Reading a nanobody interface, one trial at a time

The starting design is a nanobody that rests its CDR3 loop against a largely helical face of a heavy-metal-associated domain-containing protein from Lacibacter. All structures here are computed models, and all outcomes are predictions drawn from them, not measurements.

Target: MIELFKTNVDDVSAKEYLIRLLEQFFPDCRITIDMHDCDKVLRLEGLNVQPETVKQLVREKGFHCNELH

Starting design: QVQLQESGGGLVQAGDSLRLSCAASGRTSSIAVMGWFRQAPGKEREFVAGILLRNGSTHYADFVKGRFTISRDNVKNTVYLQMNSLKPEDTAVYYCAADTVNFLSTAEQFFDYWGQGTQVTVSS

This is the structural model for those sequences.
């Protein structure tokens, strides 16, 4: 499955931190953040992605995170 | 479930040296990074130095300019900040911080665990 989220991740250091944080919780997922996109889309591809956990983890670090349909 | 305790702060003269220690206790096996932040009166907390515990890689804020050295003792779960050539502008509360993500961030929001801080005062 693929889960997409709109974020406001604003620098490469935050991107690298968040990807590694999410890899701890979703080690079997492919995780990317597209910094060139205006929505700074966070993408998780894999099994057992938990959208509420993703939103919680990203929001706890001070970023917006909402599911894209 | 991780506790951090700083020690070694105090009052010193400009040009003096001081060594801070931060001991971690609790579930310390999950800690991947430790570092030091400081907060002067009326200012925001700022990054000083950080170290990755697994490989010893370090990073320093620009204002350090080689005056401070962070080091680790993984057996004791302790990091040190050796501060040399201290200046009055180094006066601050120094906080130890730690996190479980193996990434050396300089932003305070990326550190989940914090000590209570130790005061360093440098008189001219």
């Amino acid at each position: 499955m693929i889960e997409l989220f709109k974020t406001n991740v604003d620098d490469v250091s935050a991107k690298e931190y968040l990807i590694r944080l999410l890899e701890q919780f979703f080690p079997d997922c492919r995780i990317t953040i597209d910094m060139h996109d205006c929505d700074k889309v966070l993408r998780l591809e894999g099994l057992n992605v938990q959208p509420e956990t993703v939103k919680q983890l990203v929001r706890e670090k001070g970023f917006h995170c909402n599911e894209l349909h | 479930q991780v506790q951090l305790q700083e020690s070694g702060g105090g009052l010193v003269q400009a040009g003096d040296s001081l060594r801070l220690s931060c001991a971690a206790s609790g579930r310390t096996s999950s800690i991947a990074v430790m570092g030091w932040f400081r907060q002067a009166p009326g200012k925001e907390r700022e990054f000083v130095a950080g170290i990755l515990l697994r490989n010893g890689s370090t990073h320093y804020a620009d204002f350090v300019k080689g005056r401070f050295t962070i080091s680790r003792d993984n057996v004791k779960n302790t990091v040190y900040l050796q501060m040399n050539s201290l200046k009055p502008e180094d006066t601050a509360v120094y906080y130890c911080a730690a996190d479980t993500v193996n990434f050396l961030s300089t932003a305070e929001q990326f550190f989940d665990y914090w000590g209570q801080g130790t005061q360093v005062t440098v008189s001219s």

Numbering runs sequentially along each chain, not by an antibody scheme. The binder's D99, V101, F103 and F110 gather around the target's Y17, while binder N102 reaches target R20 and binder D112 pairs with target K61. Each trial modifies the baseline, the best design so far. All substitutions are in the binder, in CDR3 unless noted, and the residues they contact belong to the target.

Q: F110 packs against A14, Y17, K61 and F63, and its backbone hydrogen-bonds to Y17. Could F to D at position 110 weaken the interaction?

A: Yes, predicted binding falls sharply, and the baseline stays. The model finds no reliable placement for the binder. A small charged group is probably a poor replacement for a ring on this largely nonpolar patch.

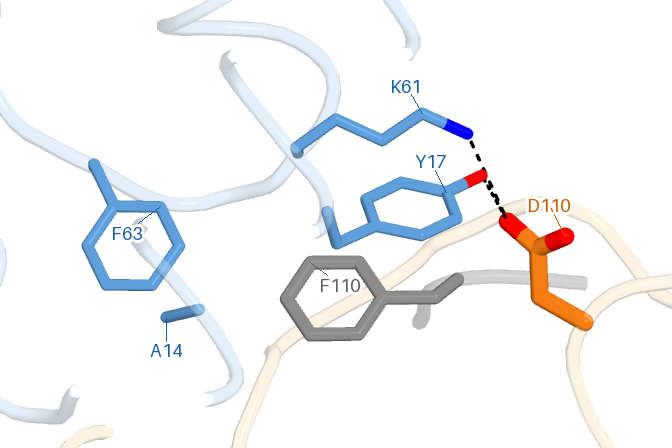
F to D at position 110 near A14, Y17, K61 and F63, with the old side chain gray, the new one orange and target residues blue. In every panel, a dashed line is a polar contact in that particular model; the text follows the consensus of the predictions, so the two can differ.

Q: D99 hydrogen-bonds to Y17, the N102 backbone bonds to R20, and D112 forms a salt bridge with K61. With D to T at position 99, N to R at 102 and D to F at 112, does the binder hold on differently?

A: Yes, it is predicted to lose much of its hold, so the baseline stands. No trustworthy pose emerges. Losing both acidic groups may matter, but the substitutions cannot be separated here.

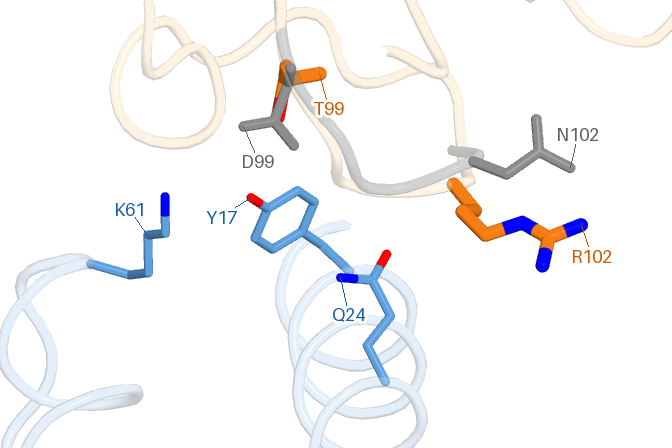
N to R at 102 and D to T at 99, overlaid on the earlier pose, with Y17, Q24 and K61.

Q: N102 bonds to R20 through its backbone, F103 lies against S13, E16, Y17 and R20, and A107 has no stable contact. Which way does binding move with N to A at position 102, F to L at 103 and A to R at 107?

A: Upward in the prediction, and all three enter the baseline. A102 keeps the backbone bond, and L103 retains E16, Y17 and R20. R107 forms salt bridges with D10 and D11, while binder T100 gains a backbone bond to Q24. Matching an acidic loop with a positive charge plausibly helps, though it is not tested alone.

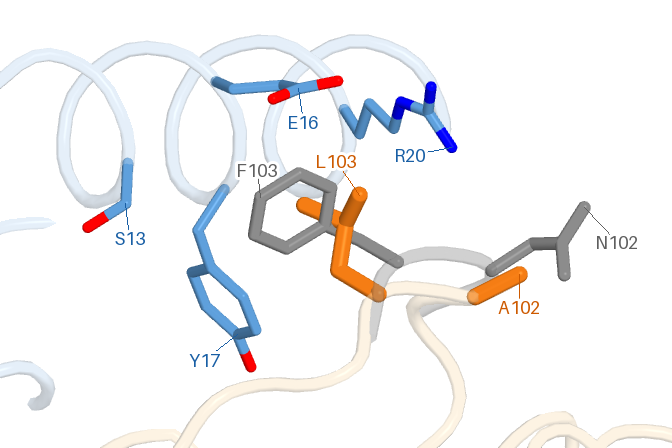
F to L at 103 and N to A at 102, beside S13, E16, Y17 and R20.

Q: T100 hydrogen-bonds to Q24, L103 packs against E16, Y17 and R20, and S105 makes no lasting contact. Could T to S at position 100, L to W at 103 and S to M at 105 weaken the interaction?

A: Unlikely; the model expects it to strengthen, and this becomes the baseline. S100 still bonds to Q24, W103 adds hydrogen bonds to S13, and M105 settles against S13, A14 and Y17. Added coverage of the helix may outweigh the loss of the A102 bond to R20 and the F110 contact with A14.

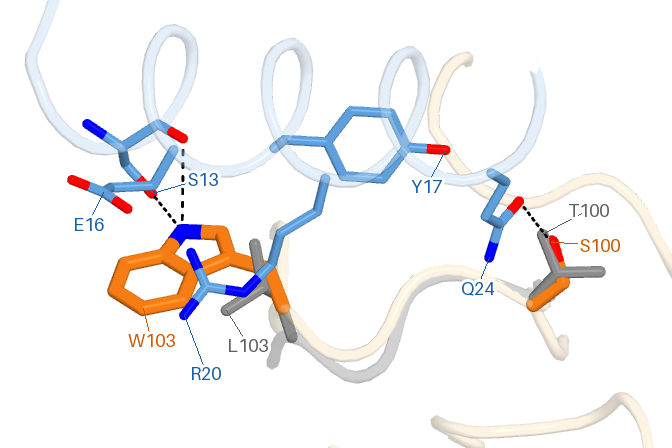
L to W at 103 and T to S at 100, with S13, E16, Y17, R20 and Q24.

Q: W103 and M105 cover the helix around S13 and Y17, and Q109 has a backbone hydrogen bond with K61. Does the hold change with W to Y at position 103, M to F at 105 and Q to V at 109?

A: Yes, the predicted hold is far weaker, and none is kept. With no dependable pose, the cause is unclear, though a rigid ring may not fit where flexible methionine does.

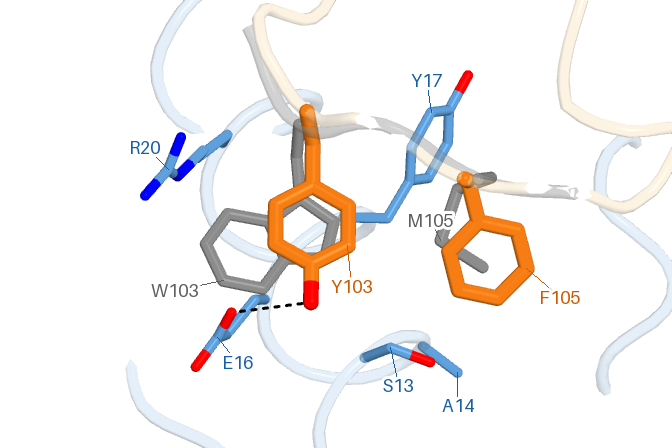
W to Y at 103 and M to F at 105, near S13, A14, E16, Y17 and R20.

Q: V33, in CDR1, has no regular target contact, while S100 bonds to Q24 and Q109 to K61. Which direction does binding take with V to A at position 33, S to T at 100 and Q to R at 109?

A: Downward, by prediction, so the baseline remains. A33 stays off the target, T100 keeps only the backbone bond to Q24, and R109 bonds to the K61 backbone and leans on K61 and G62. These contacts do not clearly explain the decline.

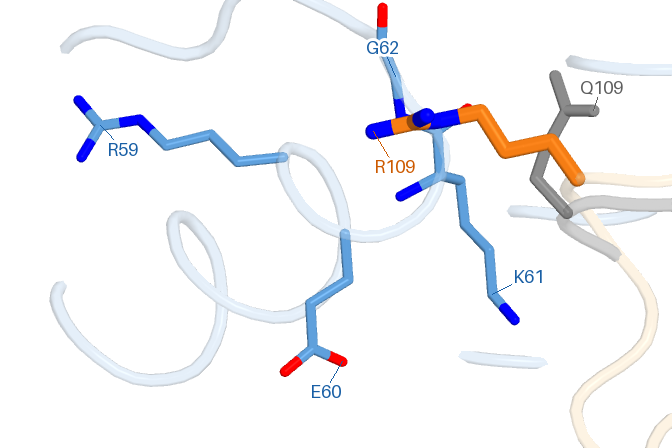
Q to R at 109, beside R59, E60, K61 and G62.

Q: D112 makes a salt bridge with K61. Could D to H at position 112 weaken the interaction?

A: Yes, it likely does, and aspartate stays. H112 has no persistent target contact, presumably because it offers the lysine no negative charge.

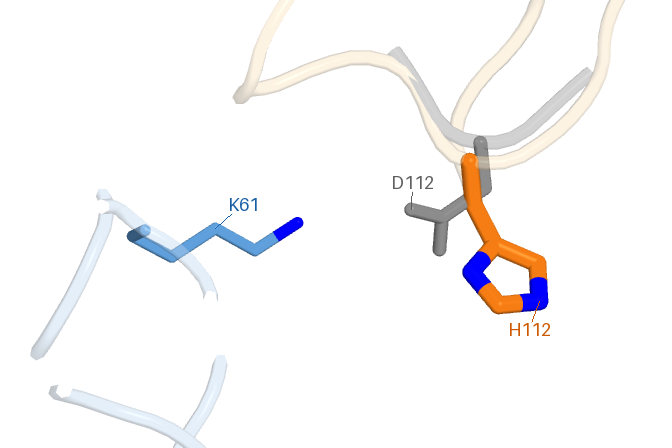
D to H at 112, with K61.

Q: V101 nestles against Y17, R20 and L21, L104 only grazes S13, and F110 meets Y17, K61 and F63. Does the binder grip differently with V to L at position 101, L to Y at 104 and F to Y at 110?

A: Yes, the predicted grip is much poorer, and the baseline holds. The binder cannot be placed with confidence. Every replacement is larger, so crowding is one possible cause.

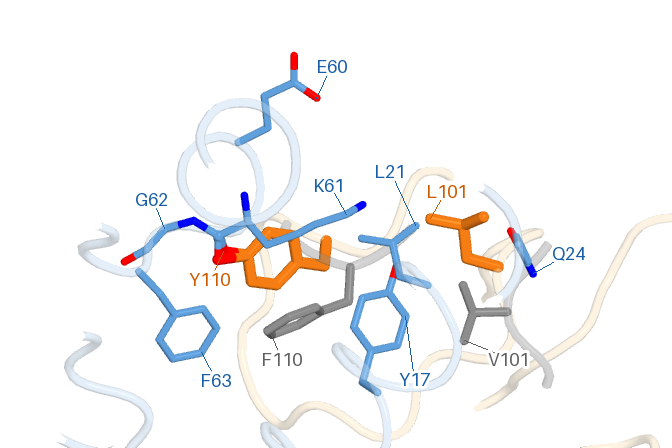
V to L at 101 and F to Y at 110, amid Y17, L21, Q24, K61 and F63.

Q: D99 and V101 both touch Y17, and Q109 bonds with K61. Where does binding go with D to I at position 99, V to S at 101 and Q to Y at 109?

A: Steeply downward in the model, and the set is dropped. The pose is uncertain. Putting a nonpolar group at a hydrogen-bonding site and a polar one at a packing site may spoil the fit around Y17.

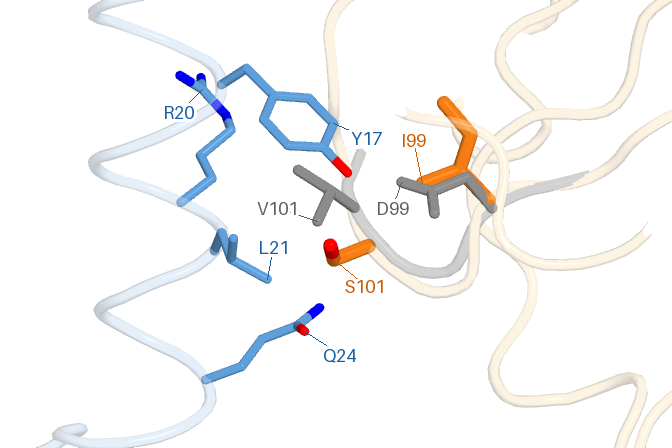
V to S at 101 and D to I at 99, superimposed on the earlier pose, with Y17, R20, L21 and Q24.

Q: In this baseline, R107 only brushes D11, A14 and F63. Could R to K at position 107 weaken the interaction?

A: Unlikely; predicted binding stays about the same, and arginine is retained. K107 makes no steady contact, but there was probably little to lose.

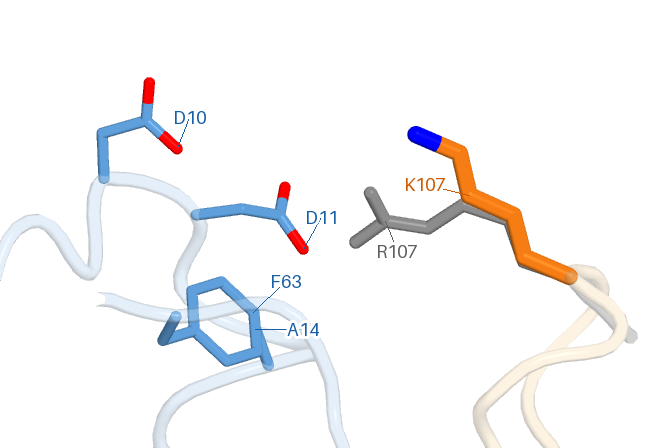
R to K at 107, near D10, D11, A14 and F63.

Q: D99 bonds to Y17, W103 spans S13, E16, Y17 and R20, and L104 skims S13. Is the hold any different with D to E at position 99, W to G at 103 and L to I at 104?

A: Yes, it is predicted to be far weaker, leaving the baseline unchanged. No convincing pose is found. Glycine removes a broad packing surface, though the other substitutions may also contribute.

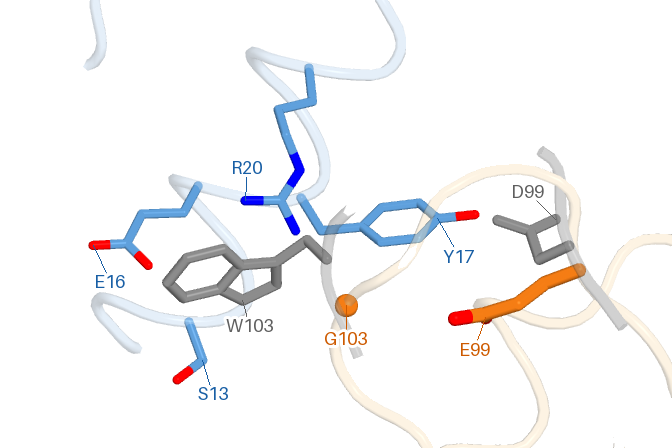
W to G at 103 and D to E at 99, beside S13, E16, Y17 and R20.

Q: F110 rests on Y17, K61 and F63. Which way does binding move with F to G at position 110?

A: Far downward, the model predicts, and phenylalanine stays. Again there is no reliable pose. Glycine adds no charge, so together with the aspartate result this suggests that the ring's packing is what matters.

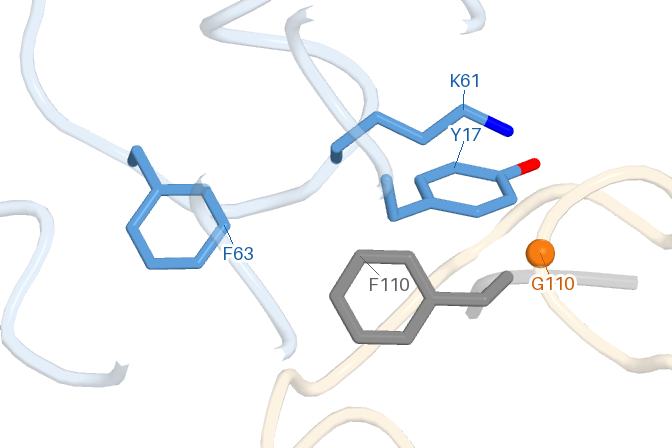
F to G at 110, with Y17, K61 and F63.

Q: D99 bonds to Y17, R107 lightly touches D11, A14 and F63, and F110 packs on Y17, K61 and F63. Could D to E at position 99, R to G at 107 and F to Y at 110 weaken the interaction?

A: Yes, it likely weakens greatly, and none carries forward. E99 hardly reaches Y17, G107 has no stable contact, and Y110 keeps Y17 and K61 but loses F63. Binder S100 also loses its backbone bond to Q24. Any of these losses could contribute.

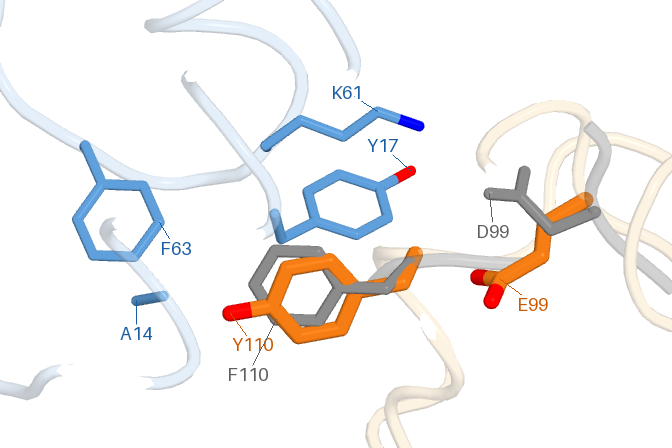
F to Y at 110 and D to E at 99, near A14, Y17, K61 and F63.

Q: D99 both packs against Y17 and hydrogen-bonds to it. With only D to E at position 99, does the binder hold on differently?

A: Yes, it loses much of its predicted hold, and aspartate remains. E99 just grazes Y17, and S100 loses a bond to Q24. The charge is unchanged, so the extra methylene probably misplaces the carboxylate. This could suffice to explain the earlier drops involving E99.

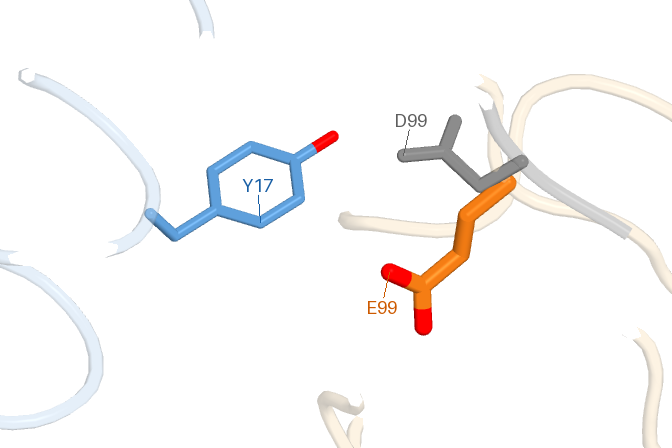
D to E at 99, beside Y17.

Q: Starting again from D99 bonded to Y17, which direction does binding take with D to M at position 99?

A: Sharply downward in the prediction, so the baseline stands. The model settles on no clear pose. Methionine offers packing, but probably cannot replace the hydrogen bond.

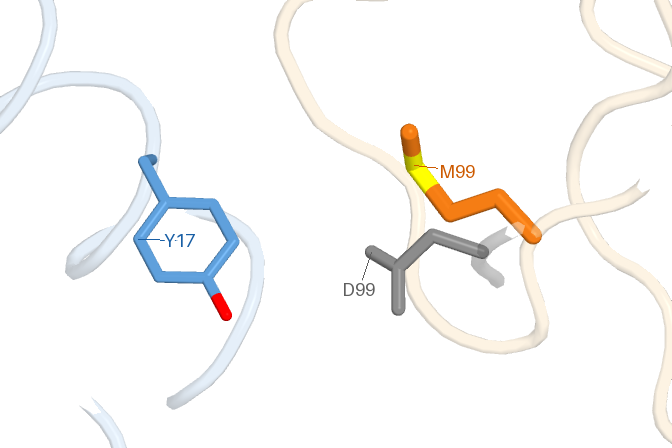
D to M at 99, beside Y17.

Q: D99 bonds to Y17, S100 bonds to Q24, and A102 scarcely touches R20. Could D to Y at position 99, S to N at 100 and A to T at 102 weaken the interaction?

A: Yes, it likely does, and the set is discarded. Y99 packs on Y17 without a hydrogen bond, N100 keeps only the backbone bond to Q24, and V101 loses R20. T102 gains a backbone bond to R20, apparently too little to compensate.

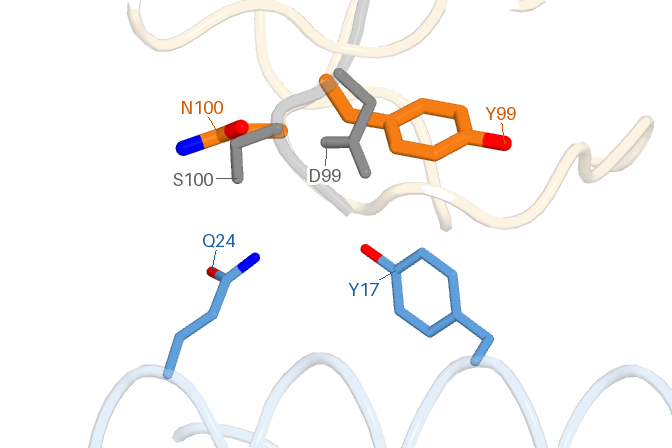
D to Y at 99 and S to N at 100, with Y17 and Q24.

Q: D112 pairs with the charge of K61. Does the hold change with D to F at position 112?

A: Yes, it is predicted to weaken greatly, and aspartate is kept. Like histidine, F112 finds no lasting contact. Both results point to the salt bridge, and a bulky nonpolar ring may suit this spot even less.

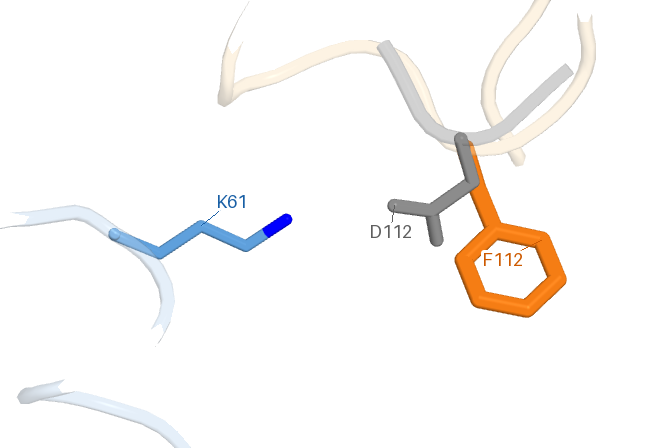
D to F at 112, with K61.

Q: W103 hydrogen-bonds to S13 and packs against S13, E16, Y17 and R20. Which way does binding move with W to L at position 103?

A: Upward, by prediction, and leucine joins the baseline. L103 gives up S13 and M105 loses A14, but A102 regains its backbone bond to R20 and F110 returns to A14. The smaller side chain may let the loop seat better. The gain when tryptophan first arrived therefore probably came from S100, M105 or both.

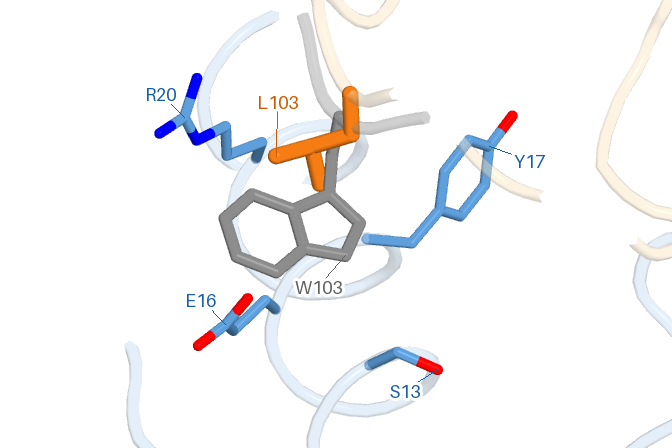
W to L at 103, beside S13, E16, Y17 and R20.

The best design overall carries T to S at position 100, N to A at 102, F to L at 103, S to M at 105 and A to R at 107. It is predicted to bind far better than the start, with a confidently modelled interface.

Final design: QVQLQESGGGLVQAGDSLRLSCAASGRTSSIAVMGWFRQAPGKEREFVAGILLRNGSTHYADFVKGRFTISRDNVKNTVYLQMNSLKPEDTAVYYCAADSVALLMTREQFFDYWGQGTQVTVSS

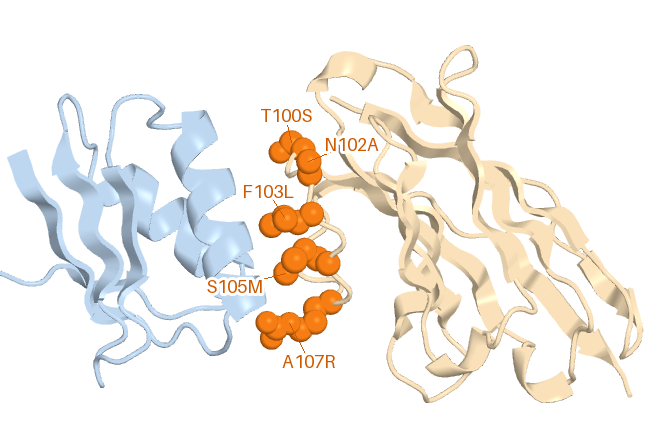
The final complex, with the target pale blue, the binder pale orange and side chains that differ from the start as orange spheres.

The predictions favor a binder that surrounds the target's Y17. They call for a short, hydrogen-bonding aspartate at 99, a phenylalanine ring at 110 that also covers A14, K61 and F63, and a negative charge at 112 facing K61. Leucine is preferred to tryptophan at 103, against E16, Y17 and R20.

Less certain, because they are changed only in groups, are small polar S100 at Q24, compact nonpolar V101 by L21, A102 with its backbone toward R20, flexible M105 on S13 and Y17, and Q109 at the K61 backbone. R107 pairs with D10 and D11 in the final model, though lysine does about as well in a baseline lacking that pairing. The predictions argue against lengthening D99 or making it nonpolar, stripping the ring from 110, removing the charge at 112, and adding bulk at 103 for extra contacts at its neighbors' expense.